# Mutational Analysis of a Nanobody Designed Against a Dabb Family Protein

The target was a Dabb family protein from an Oscillospiraceae bacterium.

Target sequence: MYAILYVQFFCEVFIMIKHIVMWKFKEEAEGRTKLQNMELVRDRLYALVPIVPQIKKMEIGFDFGKTPMSYDMMLYTEFETKEDLNIYAVDSEHAKVKKIVAATTEARVVLDYEA

Starting nanobody, numbered sequentially along the chain: EVQLVESGGGLVQAGGSLRLSCAASGFTGTFDVSGWYRQAPGKQRVVVASIGEGFPIYYSNSVKGRFTISRDNAKNTVYLQMNSLKPEDTAVYYCAKRVSRSRRTGLEGAPYWGQGTQVTVSS

The predicted pose of the binder on its target:
């Protein structure tokens, strides 16, 4: 059936894994201000892109709203498969970034979904 | 065998400019992401800039407004135009490129590194 071939083609090509993380940063940590630590983590995350092929998209944003409900920084990433997300999650260079994150942040939320 | 070759480094006075190039040989496919990193003596290698499909062009804060990354996909070459150079820009500059990851074509993707080119900025 014509529709079945279309569905299979689109599912295999366009289904991506979206991995979203948001952090609240400590006001000061590791001898740096909140903004300095946010910039450091951002730089360290972007440094992974040329060397971790599983990362298909990355965008990082700093919050401008500054409300009681606001977090400080957001990471948006895309992967082709859940396996690729796991490879990213345990990557040795990413682990170095996670240590910096652990030392400089006080809250973390995550959302993973398929689209 | 894929090889990345950086060129364009050298000695320059503060306030000067240099243009780095990184060309790939031994590969006829496509690199989807390229980046420049630098390593100053006694420090860790850090990102300077990156460019690629699906990613915003990225510059570290220390170089934003002074450096420009660009690419020529037909030549598999990435460039770094460095203006208003400062002594703190002194480092070995490395390019990195990755081969496209694609489950559609079965490409696993792989990162490649150049051997580096020295940039020295005198005061």
């Amino acid at each position: 059936m014509y529709a079945i071939l279309y569905v299979q083609f689109f599912c295999e090509v366009f289904i991506m894994i979206k991995h979203i993380v948001m952090w609240k940063f400590k006001e000061e940590a590791e001898g740096r201000t909140k903004l300095q630590n946010m910039e450091l983590v951002r730089d360290r995350l972007y440094a992974l892109v040329p060397i971790v092929p599983q990362i298909k998209k990355m965008e990082i944003g700093f919050d401008f709203g500054k409300t009681p409900m606001s977090y400080d920084m957001m990471l948006y990433t895309e992967f082709e498969t859940k396996e690729d997300l796991n490879i990213y999650a345990v990557d040795s260079e990413h682990a170095k970034v996670k240590k910096i994150v652990a030392a400089t942040t006080e809250a973390r939320v995550v959302l993973d979904y398929e689209a | 065998e894929v090889q990345l070759v950086e060129s364009g480094g050298g000695l320059v006075q503060a306030g000067g400019s240099l243009r780095l190039s990184c060309a790939a040989s031994g590969f006829t496919g496509t690199f989807d992401v390229s980046g420049w990193y630098r390593q100053a003596p006694g420090k860790q290698r850090v990102v300077v800039a990156s460019i690629g499909e699906g990613f915003p062009i990225y510059y570290s804060n220390s170089v934003k407004g002074r450096f420009t990354i660009s690419r020529d996909n037909a030549k598999n070459t990435v460039y770094l135009q460095m203006n208003s150079l400062k002594p703190e820009d002194t480092a070995v500059y490395y390019c990195a490129k990755r081969v496209s990851r694609s489950r559609r074509t079965g490409l696993e993707g792989a990162p490649y590194w150049g051997q580096g080119t020295q940039v020295t900025v005198s005061s």

All structures and binding outcomes were computed, and none was tested experimentally.

## 1. p.Phe55Val

Binder Phe55, in CDR2, lay against target Val49, Ile55, Lys56, Lys57 and Met58. The p.Phe55Val variant was predicted to bind worse than the starting design, which remained the current lead. Valine retained only target Val49 and Met58. Binder Asp32 gained a salt bridge to target Lys56, binder Gly54 a backbone hydrogen bond to target Met58, and binder Pro56 contact with target Tyr46, but these apparently could not replace the ring's broad packing.

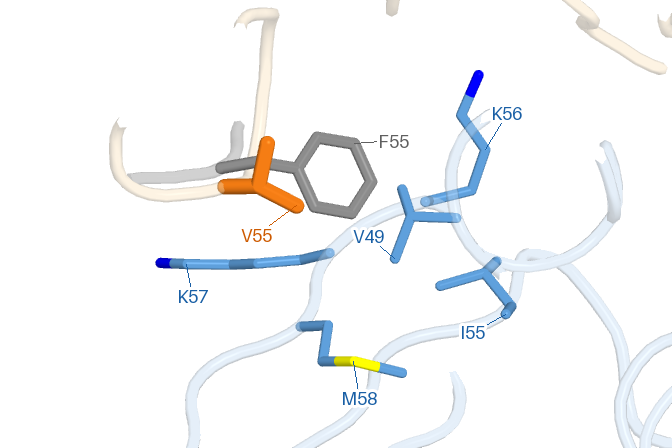
The p.Phe55Val site, with the old side chain gray, the new one orange, and target Val49 and Ile55 to Met58 blue. Each close-up shows one of several predicted models, with close polar atoms joined by dashes; a bond that most other predictions lack is treated as absent in the text.

## 2. p.Arg98Lys

Binder Arg98, in CDR3, hydrogen-bonded to the backbone of target Val49, Val52 and Ile55 and rested on Pro50 and Pro53. According to the structural model, p.Arg98Lys greatly decreased binding. The variant could not be placed reliably. Lysine preserved the charge, so the loss probably reflected arginine's flat guanidinium group, which can bridge several backbone carbonyls.

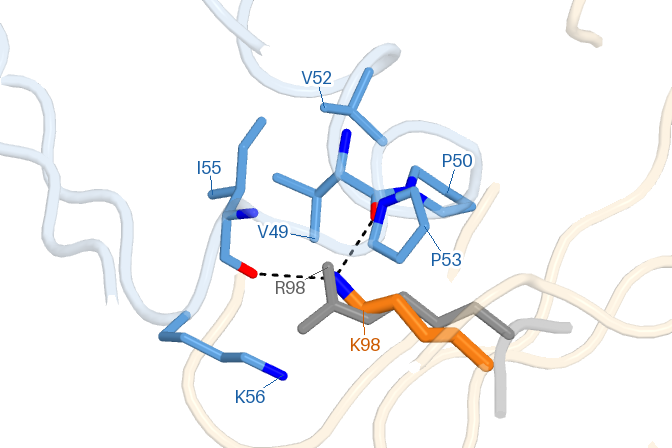
The p.Arg98Lys site with target Val49, Pro50, Val52, Pro53 and Ile55.

## 3. p.Ala110Ile

Binder Ala110, in CDR3, only grazed target Pro53. As a result of p.Ala110Ile, predicted affinity decreased. Isoleucine found no stable partner, although binder Arg103 gained contact with target Thr81. The contacts did not explain the decline.

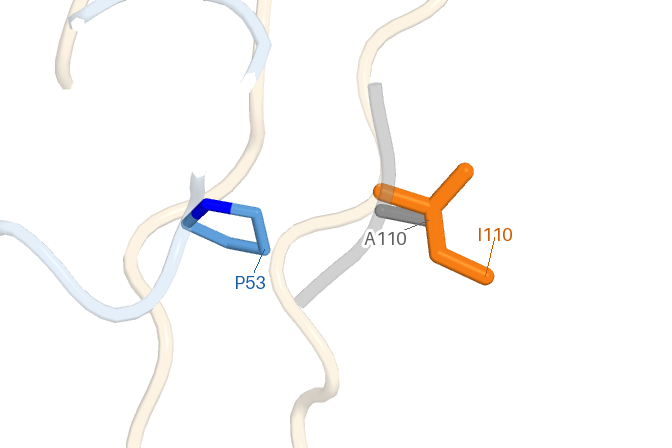
The p.Ala110Ile site beside target Pro53.

## 4. p.Phe55Met

This step put methionine in place of the binder ring that spanned target Val49 and Ile55 to Met58. The variant was predicted to bind far worse than the current lead. Methionine touched target Tyr46 and Val49 but abandoned Ile55 to Met58, suggesting that a flexible hydrophobic chain could not substitute for a flat ring.

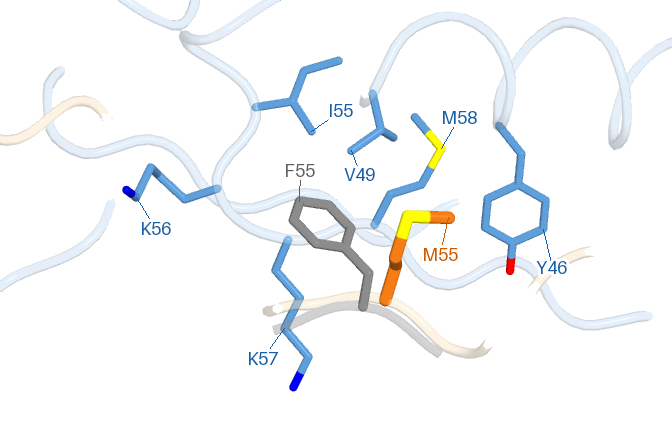
The p.Phe55Met site with target Tyr46, Val49 and Ile55 to Met58.

## 5. p.Phe55Tyr

The mutation added a hydroxyl to the same binder ring, beside target Val49 and the Lys56 to Met58 strand. In the structural model, p.Phe55Tyr sharply decreased binding. No dependable binding arrangement emerged. The hydroxyl may have lacked room or a hydrogen-bonding partner.

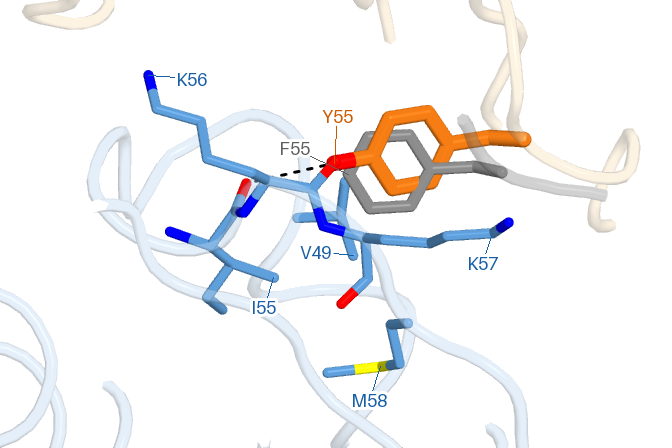
The p.Phe55Tyr site with target Val49 and Ile55 to Met58.

## 6. p.Phe55Ala

Alanine removed the binder ring that had covered target Val49 and Ile55 to Met58. As a result, predicted affinity decreased. Alanine touched target Tyr46 and Val49, while binder Gly54 and Pro56 gained the same contacts as in step 1 and binder Arg103 met target Thr81. Small residues may have let the loop settle closer, softening the loss relative to methionine or tyrosine.

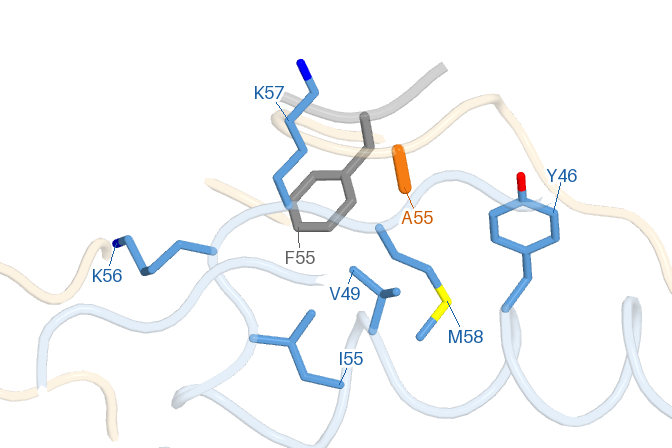
The p.Phe55Ala site with target Tyr46, Val49 and Ile55 to Met58.

## 7. p.Arg98Val

Valine replaced the binder arginine that bonded to the backbone of target Val49, Val52 and Ile55. This variant was predicted to bind far worse. Its position on the target was uncertain, plausibly because a short, nonpolar side chain could supply none of those hydrogen bonds.

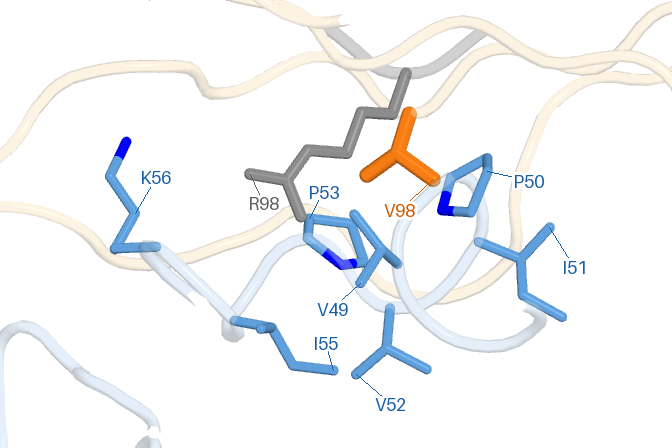
The p.Arg98Val variant laid onto the earlier design's pose, with target Val49 to Pro53, Ile55 and Lys56.

## 8. p.Val33Leu

Binder Val33, in CDR1, sat against target Val49 and Pro50. According to the structural model, p.Val33Leu greatly decreased binding. No reliable complex was obtained. Both residues are hydrophobic, so leucine's longer reach probably crowded a closely fitted site.

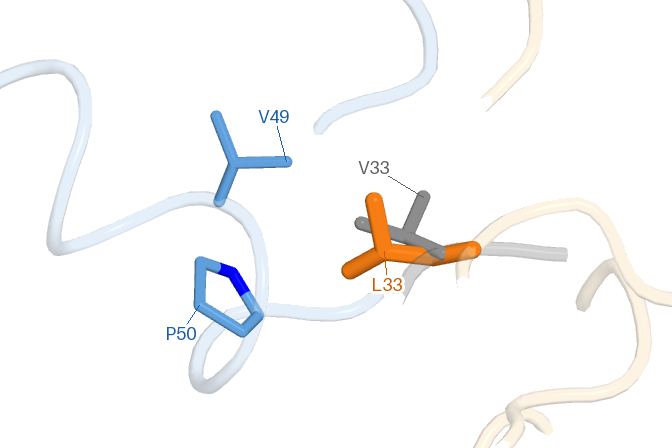
The p.Val33Leu site with target Val49 and Pro50.

## 9. p.Gly54Ala

Binder Gly54, in CDR2, lightly brushed target Lys56, Lys57 and Met58. With p.Gly54Ala, computed affinity fell. Alanine packed against target Lys57, but its methyl group may have hindered the loop's approach to the strand or restricted its backbone.

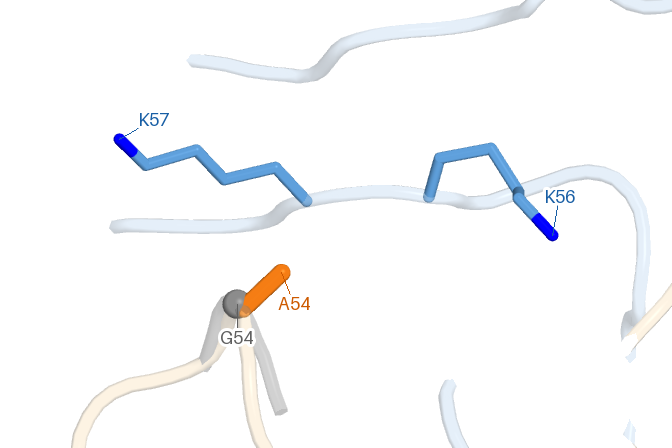
The p.Gly54Ala site with target Lys56 and Lys57.

## 10. p.Ile57Thr

Binder Ile57, in CDR2, had no persistent contact with the target. The p.Ile57Thr variant was predicted to bind better and replaced the starting design as the current lead. Threonine also lacked a stable partner, so direct contacts did not explain the gain. A smaller, polar residue may have suited the loop's conformation or exposure.

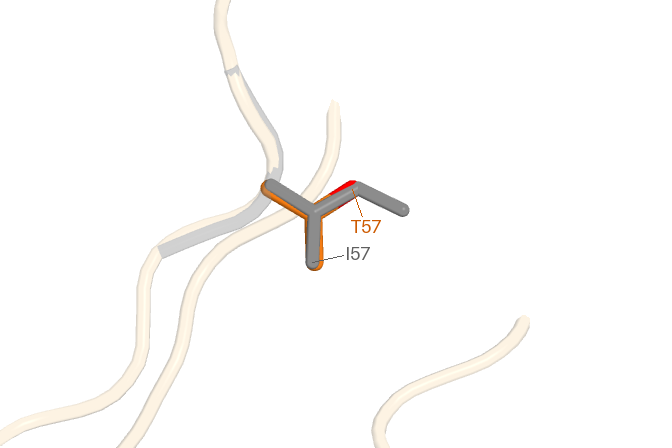
The p.Ile57Thr site, with no target residue near enough to be drawn.

## 11. p.Arg98Lys

In the Thr57 lead, binder Arg98 kept its bonds to the backbone of target Val49, Val52 and Ile55 and lay near the like-charged target Lys56. According to the structural model, p.Arg98Lys again severely decreased binding. The variant had no trustworthy placement, reinforcing the inference that charge alone was insufficient.

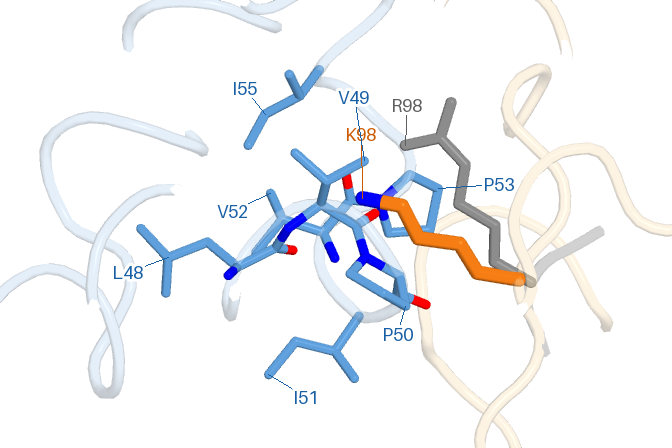
The p.Arg98Lys variant laid onto the earlier design's pose, with target Leu48 to Pro53 and Ile55.

## 12. p.Arg103Tyr

Binder Arg103, in CDR3, lay against target Glu80 and Thr81, and its own backbone hydrogen-bonded to Glu80. As a result of p.Arg103Tyr, expected affinity decreased. Tyrosine kept that bond and the Thr81 contact but lost packing with Glu80. A positive side chain probably suited this acidic residue better, and the loss of a like-charge encounter between binder Lys64 and target Arg42 did not compensate.

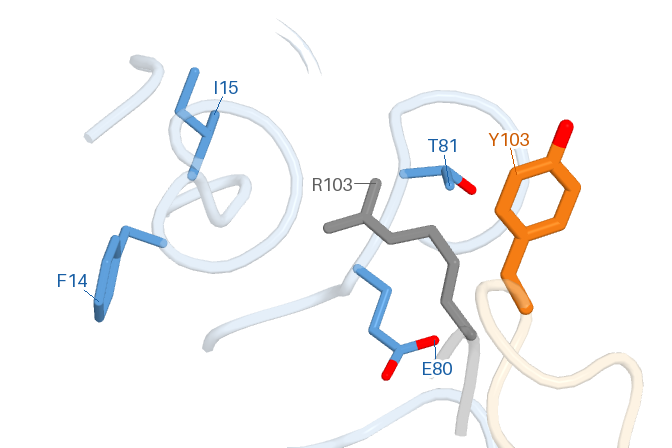
The p.Arg103Tyr site with target Phe14, Ile15, Glu80 and Thr81.

## 13. p.Phe55Val

Binder Phe55 still covered target Val49 and Ile55 to Met58 in the Thr57 lead. Its valine variant was predicted to bind worse. Valine reached target Val49, Lys57 and Met58, and binder Gly54 and Pro56 gained their step 1 contacts. Lost packing against target Ile55 and Lys56 likely outweighed these additions.

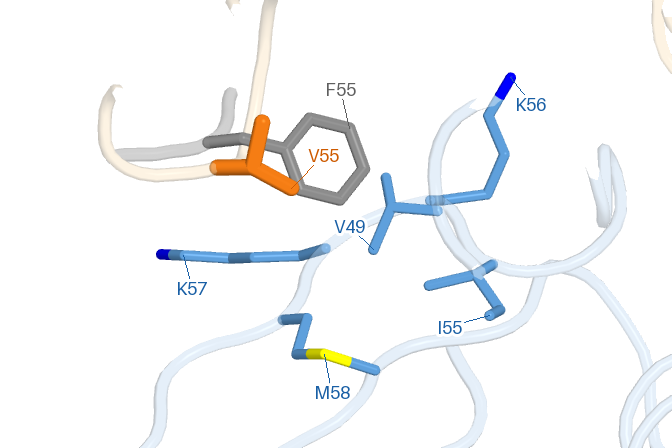
The p.Phe55Val site with target Val49 and Ile55 to Met58.

## 14. p.Pro111Ala

Binder Pro111, in CDR3, rested on target loop residues Ile51 and Pro53. According to the structural model, p.Pro111Ala greatly increased binding, and it joined Thr57 in the current lead. Alanine touched only target Ile51, so extra packing did not account for the gain. Removing proline's backbone constraint may have let CDR3 seat itself more favorably.

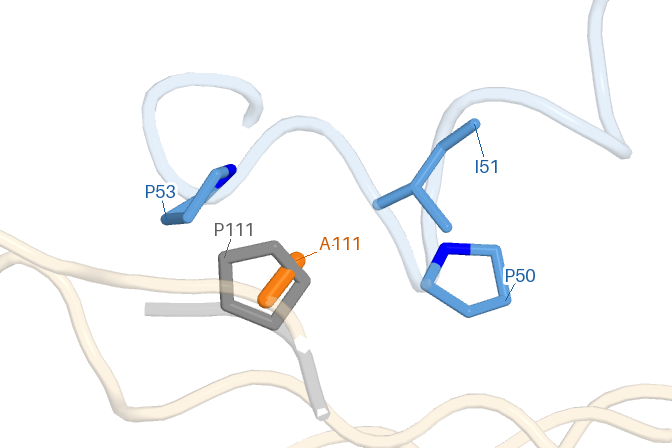
The p.Pro111Ala site with target Pro50, Ile51 and Pro53.

## 15. p.Ala111Tyr

The newly introduced binder Ala111 contacted target Ile51. Following p.Ala111Tyr, predicted affinity decreased, and alanine was retained. Tyrosine likewise touched only Ile51, suggesting that its ring added bulk without finding another partner.

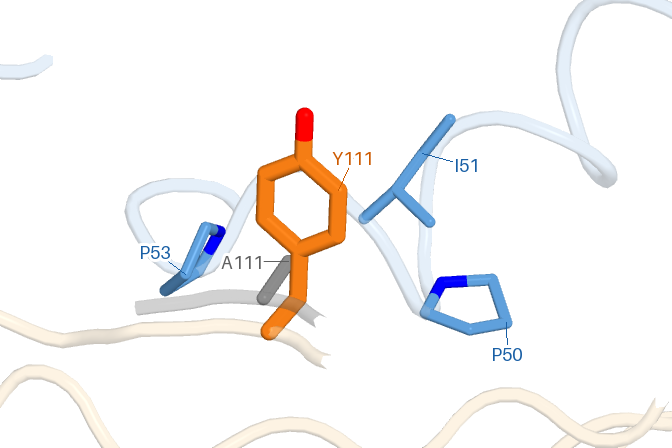
The p.Ala111Tyr site with target Pro50, Ile51 and Pro53.

## 16. p.Phe55Val

In the lead carrying Thr57 and Ala111, binder Phe55 contacted target Val49, Ile55, Lys56 and Lys57. The p.Phe55Val variant was predicted to bind far worse. Valine touched only target Val49 and Met58. The step 1 contacts of binder Gly54 and Pro56 returned, and binder Arg98 packed against target Val49, but these again seemed a poor exchange for the ring.

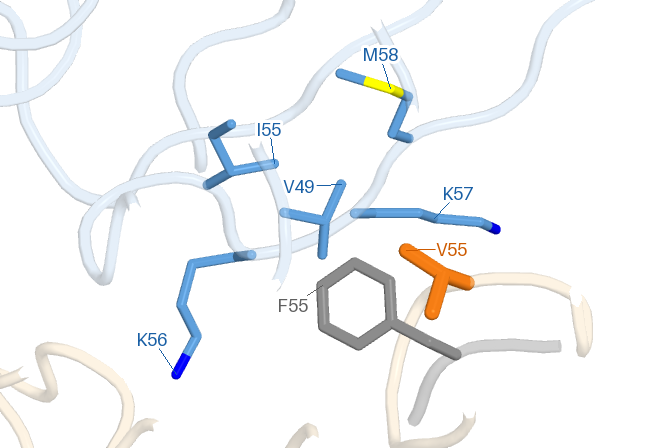
The p.Phe55Val site with target Val49 and Ile55 to Met58.

## The resulting design

The best design carried p.Ile57Thr and p.Pro111Ala. Its interface was modelled with confidence, and it was predicted to bind far better than the starting nanobody.

Final sequence: EVQLVESGGGLVQAGGSLRLSCAASGFTGTFDVSGWYRQAPGKQRVVVASIGEGFPTYYSNSVKGRFTISRDNAKNTVYLQMNSLKPEDTAVYYCAKRVSRSRRTGLEGAAYWGQGTQVTVSS

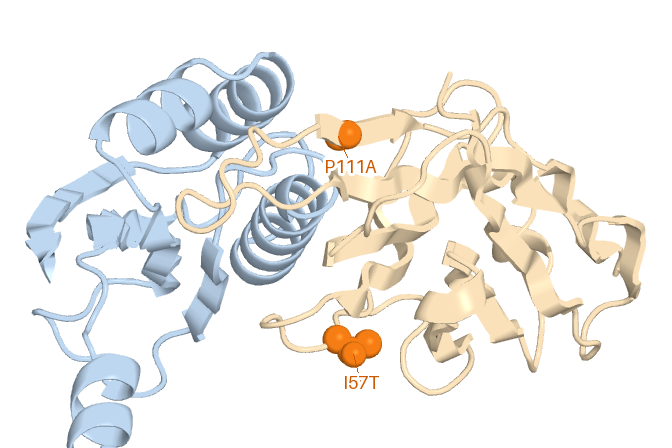
The final complex, with the target pale blue, the binder pale orange and the changed side chains as orange spheres.

The predictions favored a binder centered on target Val49 to Met58, with arginine at binder position 98 to bond the loop backbone, phenylalanine at 55 to cover the adjoining strand, a compact valine at 33 and glycine at 54. At the periphery, they preferred binder Arg103 to tyrosine beside target Glu80. Other modelled contacts were never varied, including hydrogen bonds from binder Tyr37, Gln44, Tyr58 and Asn61 to the target helix, and salt bridges from binder Arg101 to target Glu80 and Asp84.

The predicted gains came from smaller residues at binder positions with little or no direct contact: threonine at 57 and alanine at 111. The predictions disfavored bulky replacements at 33, 110 and 111, and even conservative substitutes for Phe55 or Arg98.